Fitting a nanobody to an ArCOG06342 family protein

How can a binder grip a helical surface where acidic and basic side chains lie among nonpolar and aromatic ones? Burying a charge without a partner is costly, so shape and charge must be solved together. Here a nanobody faces that problem on an ArCOG06342 family protein. All structures and outcomes are computed predictions, untested by experiment.

Target: MSQATFDDDLFEDAASEMRADVEASLDEARGALPEADAVWDVDADNTLGVLNALRSALDVEDAEDHLVDAKKWYTMGERADAFEDADDLAEEIEAVEDLLDDVTEAHEEVSDLASTVPQLRSALEEFEADDETEETDEEEADAEADADAEEAEA

Starting nanobody: DVQLVESGGGLVNPGGSLRLSCAASGRPDSDDIYGWFRQAPGKEREFVVAISSSGNRFDAVSLEGRFTISRDNAKNTVYLQINSLRPEDTAVYYCASLGDDGETRSLSLGLAFYWGQGTLVTVSS

Co-folded model of the target and the binder:
């Protein structure tokens, strides 16, 4: 019996099962990624609503978990010497990882803006109130004492 | 770090059965993957079977299903049931674990692979 023939048959069967485990985890990761329309066609009444909806659409914790599972199966298969040629699996894992890195970075940037934009709005409102009543910065300490002026705006 | 300690090896007759245990300590995680490998005298270490965190099994086809892995996450213990033992199953059996290296938000390949010390199984009359 040829060692190569017997070993090749056993290798292909094991490689097929381990490839399926890697691919199943990658499919779960891809399915947990946001759809392109979900990050583009956001419907909300104001800027903060858009930012919160986008932040929610960019939450990919499930996709990250599935990618880690794919990496675990890929690493176990490499250590088991079960793959005949694993370059395509490595490329698939890298492609999903690169995309998740981009989405995660976007999630962080949107989260920062969702905090920063309301603060900027408040600062601009405060600056406008000061400009209408006084020009000096000393009036900001007194402006808290003049909360009644804001009620007149209401 | 994870530390793995195998036990249950010994001398067994052909056709017999044996159950190996692998106790994980240190910082094991229920999401870790576990596996069994073996190394016969003068041969390369070879894969036997693995089990995922969800309980899915992957085993070497050449072993004809005689090796069954199971895990008890409450005890952080992995088992290998070996049935219909043959003289060619004589080897040192190693438990292995594969998990995250502790970086919770890293998407880089941060996996940690640990080995136990091995337990000897000898199949002879």
């Amino acid at each position: 019996m040829s060692q190569a023939t017997f070993d090749d048959d056993l290798f292909e069967d094991a490689a097929s099962e381990m490839r399926a485990d890697v691919e199943a985890s990658l499919d779960e990761a891809r399915g947990a990624l946001p759809e392109a329309d979900a990050v583009w066609d956001v419907d909300a009444d104001n800027t903060l609503g858009v930012l919160n909806a986008l932040r929610s659409a960019l939450d990919v914790e499930d996709a990250e978990d599935h990618l880690v599972d794919a990496k675990k199966w890929y690493t176990m298969g490499e250590r088991a010497d079960a793959f005949e040629d694993a370059d395509d699996l490595a490329e698939e894992i890298e492609a999903v990882e690169d995309l998740l890195d981009d989405v995660t970075e976007a999630h962080e940037e949107v989260s920062d803006l969702a905090s920063t934009v309301p603060q900027l709005r408040s600062a601009l409102e405060e600056f406008e109130a000061d400009d209408e009543t006084e020009e000096t910065d000393e009036e900001e300490a007194d402006a808290e004492a003049d909360a009644d002026a804001e009620e007149a705006e209401a | 770090d994870v530390q793995l300690v195998e036990s249950g090896g010994g001398l067994v007759n052909p056709g017999g059965s044996l159950r190996l245990s692998c106790a994980a300590s240190g910082r094991p995680d229920s999401d870790d993957i576990y596996g069994w490998f073996r190394q016969a005298p003068g041969k390369e270490r070879e894969f036997v079977v693995a089990i995922s965190s969800s309980g899915n099994r992957f085993d070497a086809v050449s072993l004809e299903g005689r090796f069954t892995i199971s895990r008890d996450n409450a005890k952080n213990t992995v088992y290998l049931q070996i049935n219909s033992l043959r003289p060619e199953d004589t080897a040192v059996y190693y438990c292995a674990s594969l998990g995250d290296d502790g970086e919770t938000r890293s998407l880089s390949l941060g996996l940690a692979f640990y080995w136990g010390q091995g337990t000897l199984v000898t199949v002879s009359s």

Numbering is sequential along each chain, and residues are the nanobody's unless marked as the target's. Each candidate is compared with the parent sequence, the best design so far.

1. Problem: What do D31R in CDR1 and S53W in CDR2 do? Solution: Predicted affinity is higher, and this becomes the parent sequence. A previously uncertain pose settles: Arg31 forms a salt bridge with target Asp69 and a backbone hydrogen bond to target Lys72, while Trp53 lies against that aspartate. Complementary charge and added surface may both help.

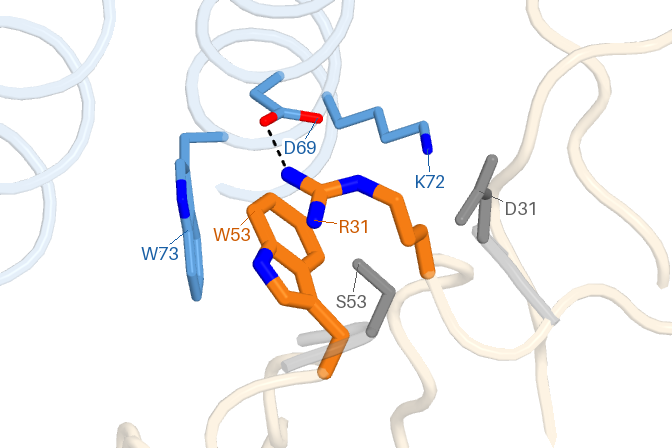
D31R and S53W near target Asp69, Lys72 and Trp73, with old side chains gray, new ones orange and target residues blue. These views use one predicted model apiece and draw its polar contacts as dashes; only those that persist from model to model count as bonds in the text.

2. Problem: What follows from R31D in CDR1 with R105P in CDR3? Solution: The pair is computed to be unfavorable. Arg31 and Arg105 formed salt bridges with target Asp69 and Glu64, respectively; without them, the pose is uncertain. Asp31 may also repel its former partner.

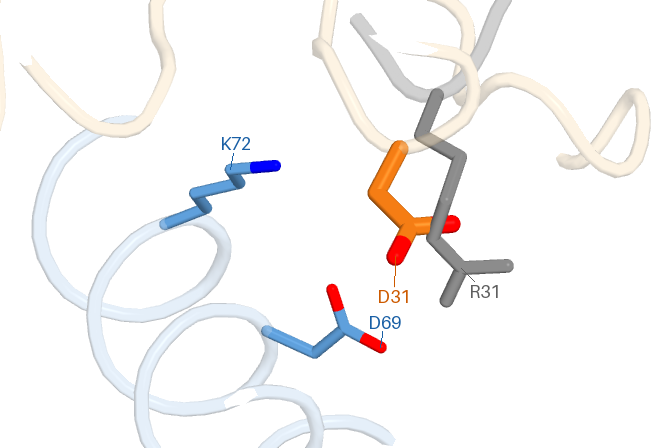
R31D near target Asp69 and Lys72.

3. Problem: How do L109N and L111T, both in CDR3, fare? Solution: Predicted affinity is about unchanged, so the parent sequence stays. Asn109 only grazes target Lys71, where leucine rested, but Thr111 keeps contact with target Lys71 and Lys72. Neither leucine seems essential.

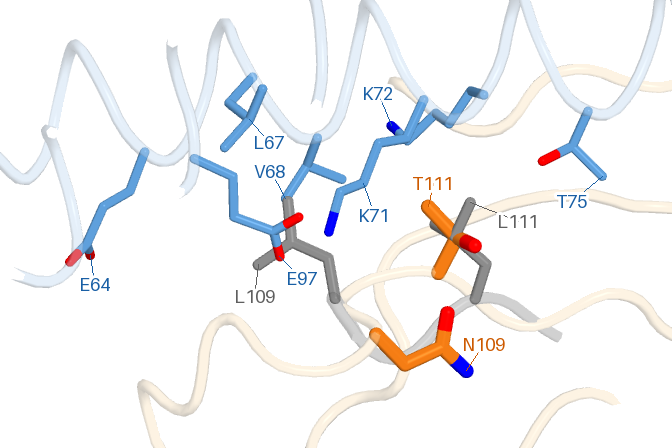
L109N and L111T near target Val68, Lys71 and Lys72.

4. Problem: What about S52Y in CDR2 with F113Y in CDR3? Solution: Predicted affinity is far lower, with no reliable pose. Ser52 sat against target Trp73, and Phe113 against target Met76 and Arg79. Crowding at the first site or an unpartnered hydroxyl at the second could be responsible.

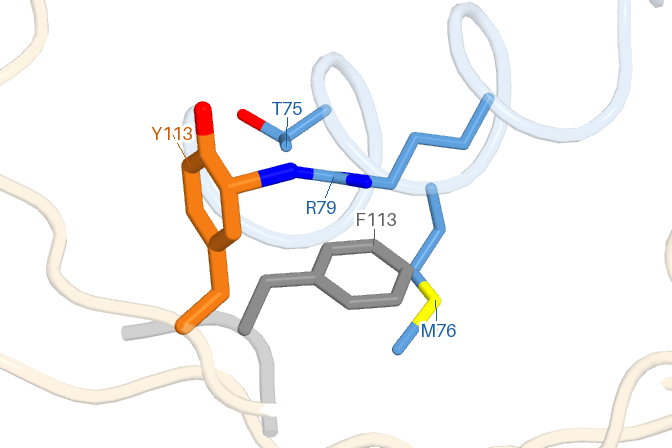
F113Y near target Thr75, Met76 and Arg79.

5. Problem: What is the effect of F58K in CDR2 with L111Y? Solution: The candidate is inferior by the score and has no settled pose. Phe58 covered target Glu17, Met18 and Trp73, a partly nonpolar patch that may suit lysine poorly. Tyrosine may also be too bulky where Leu111 met the target lysines.

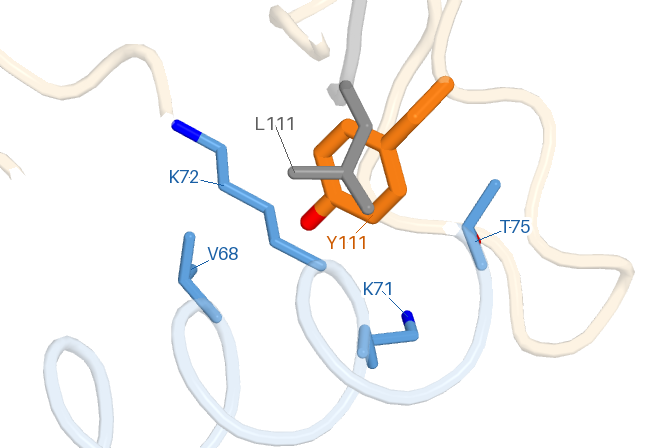
L111Y near target Lys71 and Lys72.

6. Problem: How does CDR3 respond to L111W and F113Q? Solution: The edits are computed to be strongly unfavorable, leaving the pose unresolved. Tryptophan may crowd target Lys71 and Lys72, while glutamine gives up the aromatic face that met target Met76 and Arg79.

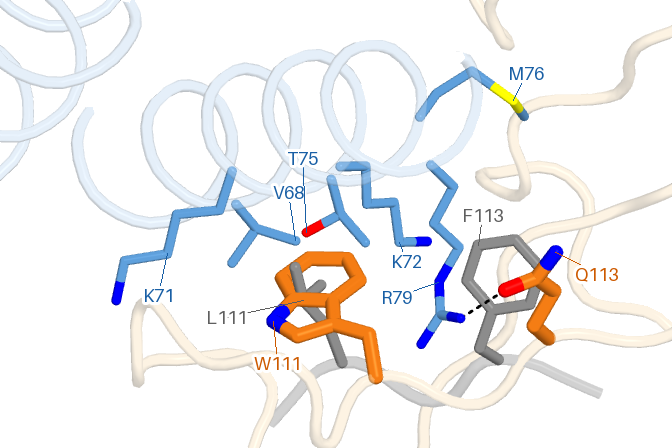
L111W and F113Q near target Lys71, Lys72, Met76 and Arg79.

7. Problem: What happens when R105P accompanies L111I? Solution: The candidate is roughly level by the score and is not kept. Pro105 loses the salt bridge to target Glu64, and Ile111 retains only target Lys71. That bridge appears dispensable, which points to R31D as the likelier problem in candidate 2.

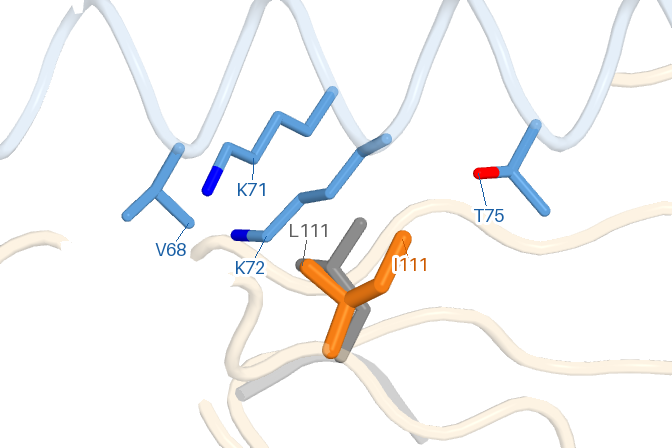
L111I near target Lys71 and Lys72.

8. Problem: What comes of R31Y with R57L in CDR2? Solution: Predicted affinity falls, and the pose becomes uncertain. Arg57 had no persistent target contact, so the simpler explanation is that tyrosine cannot replace Arg31's salt bridge to target Asp69.

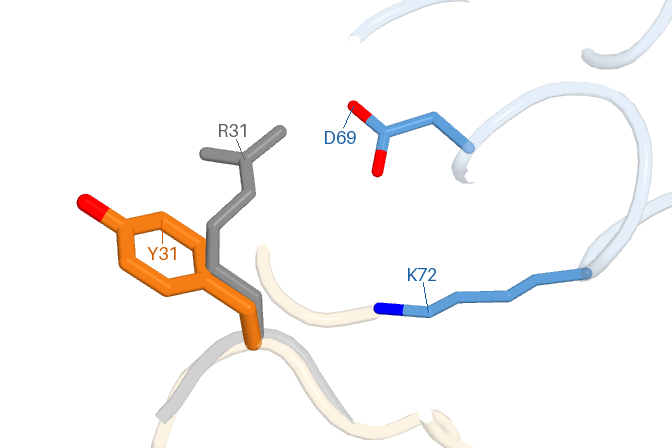
R31Y, overlaid on the parent pose, near target Asp69 and Lys72.

9. Problem: How do G99Y and L111D in CDR3 compare? Solution: They are inferior by the score, without a dependable pose. Gly99 only brushed target Lys72, and a ring may not fit there. Aspartate could attract the target lysines, but may pay to shed water where Leu111 packed.

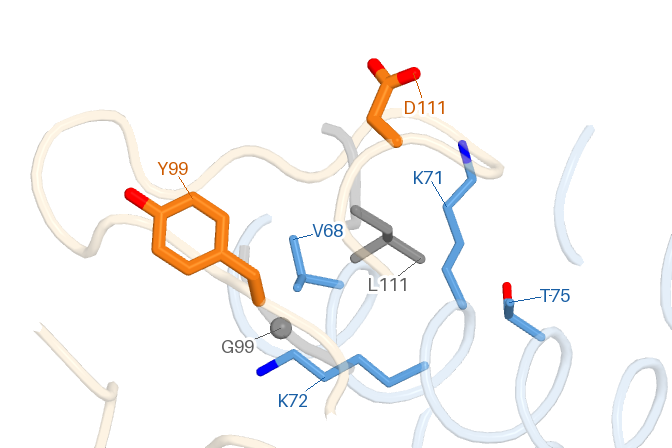
G99Y and L111D, overlaid on the parent pose, near target Lys71 and Lys72.

10. Problem: What results from I33R in CDR1 with G99K? Solution: Predicted affinity is much lower, and no clear pose emerges. Ile33 nestled among target Lys72, Trp73 and Met76, with Gly99 also near that lysine. Both edits bring positive charge toward it, plausibly causing repulsion.

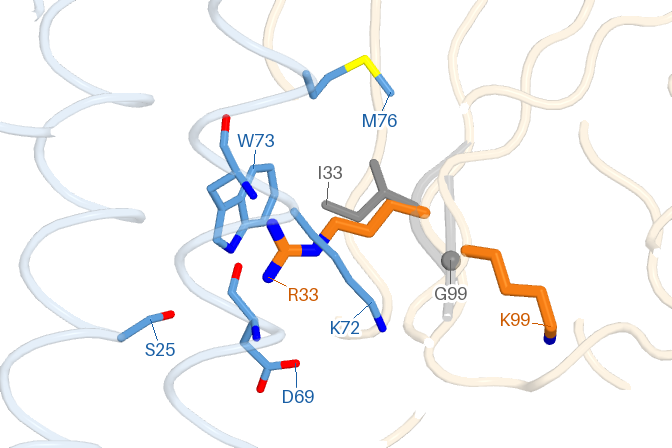
I33R and G99K, overlaid on the parent pose, near target Lys72, Trp73 and Met76.

11. Problem: What if R105P is paired with L111D? Solution: This is computed to be unfavorable, with an uncertain pose. Candidate 7 tolerated losing the bridge to target Glu64, so the likely cause is aspartate replacing leucine against target Lys71 and Lys72.

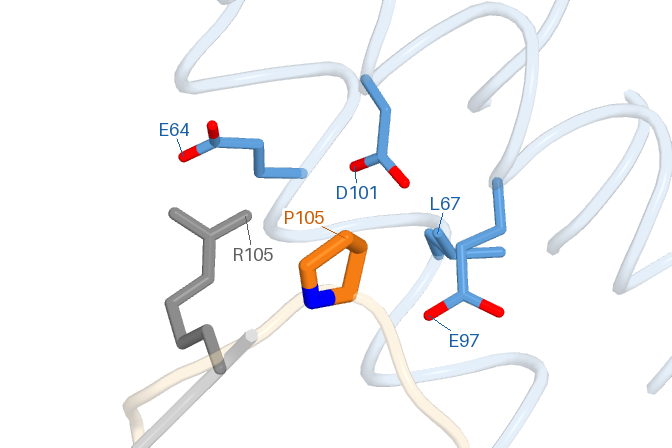
R105P, overlaid on the parent pose, near target Glu64.

12. Problem: How does I33S combine with F58K? Solution: The candidate is far inferior by the score and lacks a reliable pose. Ile33 and Phe58 both touched target Trp73, and polar replacements probably weaken that packing. The drop exceeds candidate 5's, hinting that Ile33 matters.

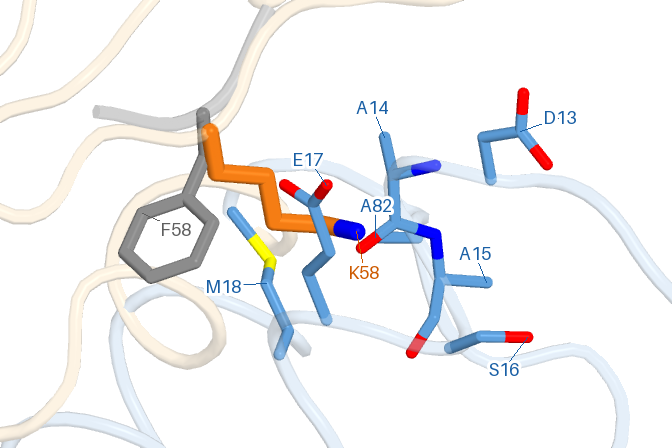
F58K, overlaid on the parent pose, near target Glu17 and Met18.

13. Problem: What do I33W and the CDR3 edit D100Y produce? Solution: Predicted affinity is lower, and the pose is unsettled. Tryptophan may overfill Ile33's place by target Trp73 and Met76, while Tyr100 removes a negative charge that lay just within reach of target Lys72.

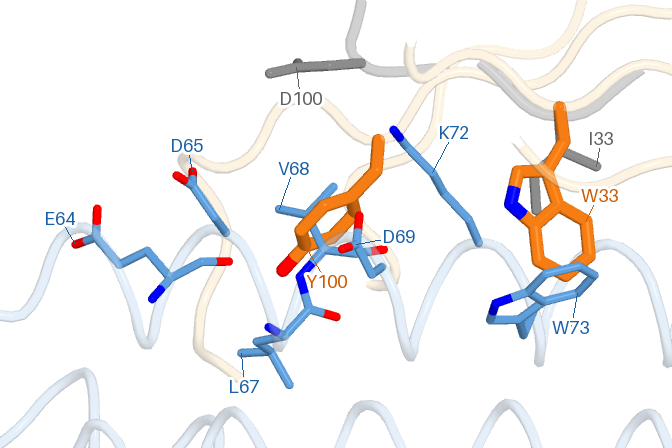
I33W and D100Y, overlaid on the parent pose, near target Lys72 and Trp73.

14. Problem: What is the verdict on S52T with F113N? Solution: The pair is computed to be unfavorable, with no trustworthy pose. Threonine adds a branch beside target Trp73, and asparagine probably cannot cover target Met76 and Arg79 as phenylalanine does. Either could explain it.

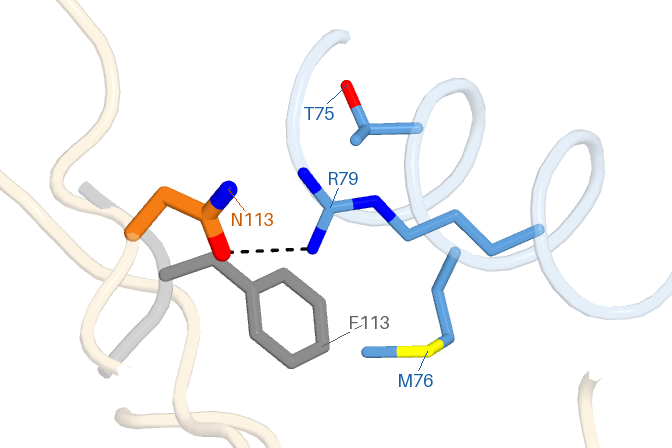
F113N near target Thr75, Met76 and Arg79.

15. Problem: How do S108L and L109M in CDR3 perform? Solution: They are inferior by the score, and the pose is uncertain. Ser108 lightly touched target Lys71 and Glu97, and Leu109 leaned on that lysine. These modest contacts do not clearly explain the loss.

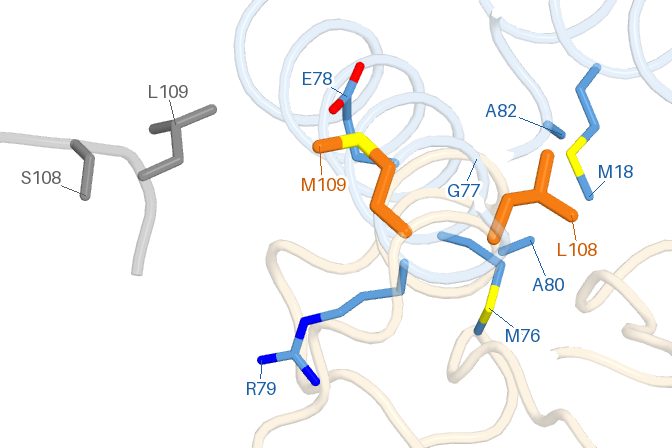
S108L and L109M, overlaid on the parent pose, with target Met76, Arg79 and Ala80.

16. Problem: What follows from S52G with L109P? Solution: Predicted affinity rises, giving a new parent sequence. Gly52 only skims target Trp73, and Pro109 meets target Val68 in place of Lys71. Elsewhere, Asn56 gains a hydrogen bond to target Asp21, and Val61 reaches target Phe11. Less bulk in CDR2 or a stiffer CDR3 may improve the seating.

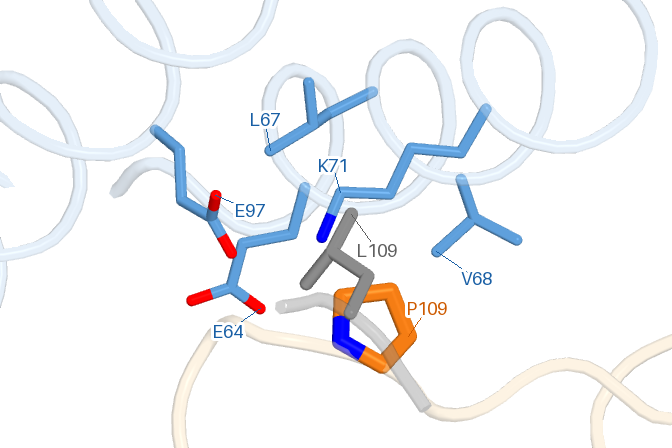
L109P near target Val68 and Lys71.

17. Problem: What about F58I with L111F? Solution: The candidate is inferior by the score. Ile58 keeps target Glu17, Met18 and Trp73 but trades Asp21 for Ala14, and Phe111 still meets both target lysines. Val61 loses target Phe11, which may account for the decline.

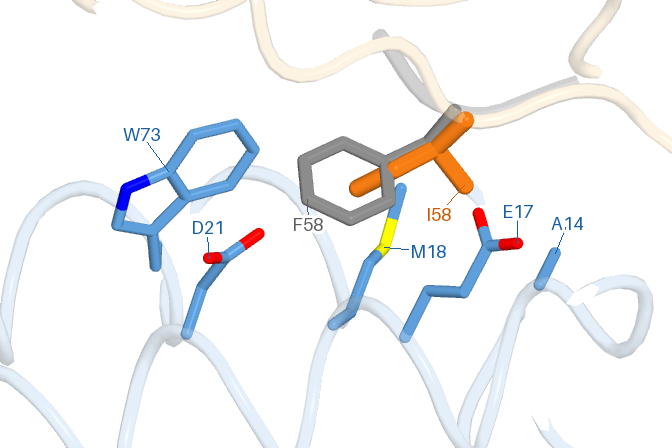
F58I near target Ala14, Glu17, Met18, Asp21 and Trp73.

18. Problem: What do F58P and S108K do together? Solution: They are computed to be favorable and are kept. Pro58 gives up phenylalanine's contacts, and Lys108 rests against target Glu97 without serine's hydrogen bond. The pose shifts: the Asn56 bond to target Asp21 and Val61's contact disappear, while framework Arg38 and Glu46 reach target Phe11, and Phe47 reaches target Ala15. This new packing may outweigh the losses, though neither edit is isolated.

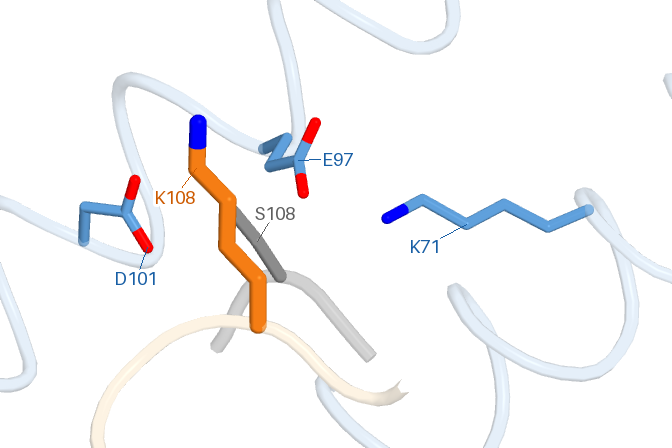
S108K near target Lys71, Glu97 and Asp101.

Candidate 18 is the best overall, carrying D31R, S52G, S53W, F58P, S108K and L109P. Its predicted affinity is far higher than at the start, though the modelled interface is only moderately certain.

Final nanobody: DVQLVESGGGLVNPGGSLRLSCAASGRPDSRDIYGWFRQAPGKEREFVVAIGWSGNRPDAVSLEGRFTISRDNAKNTVYLQINSLRPEDTAVYYCASLGDDGETRSLKPGLAFYWGQGTLVTVSS

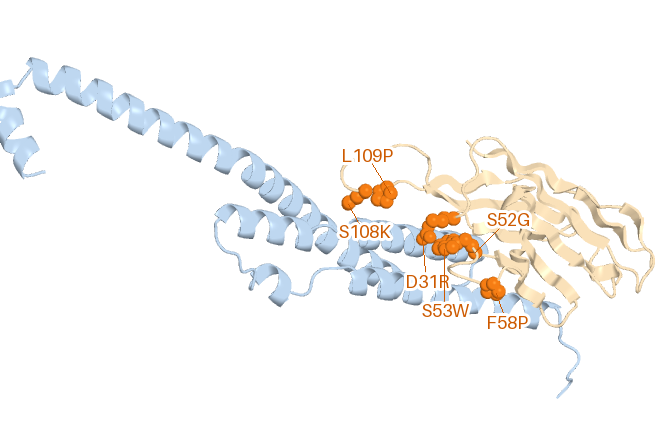
The final complex, with the target pale blue, the nanobody pale orange and side chains differing from the start as orange spheres.

The predictions favor nonpolar packing around target Trp73 and Met76, bordered by matched charges. They favor arginine at 31 and tryptophan at 53 by target Asp69, isoleucine at 33, and phenylalanine at 113 against target Met76 and Arg79. Position 111 accepts a modest, uncharged side chain along target Lys71 and Lys72. Gly52 with Pro109, and Pro58 with Lys108, are supported only as pairs.

In the final model, framework Phe37 also covers target Met76, while Phe47, Val48, Leu63 and Phe67 pack along the target helix bearing Phe11 and Ala14. Arg57 pairs with target Glu17 and Asp21, and Arg38, Arg66 and Arg86 with target Asp7.

With the caution that every edit had a partner, the predictions disfavor losing the positive charge at 31, replacing Ile33 or Phe113, enlarging 52 or 99, and placing aspartate or an aromatic ring at 111.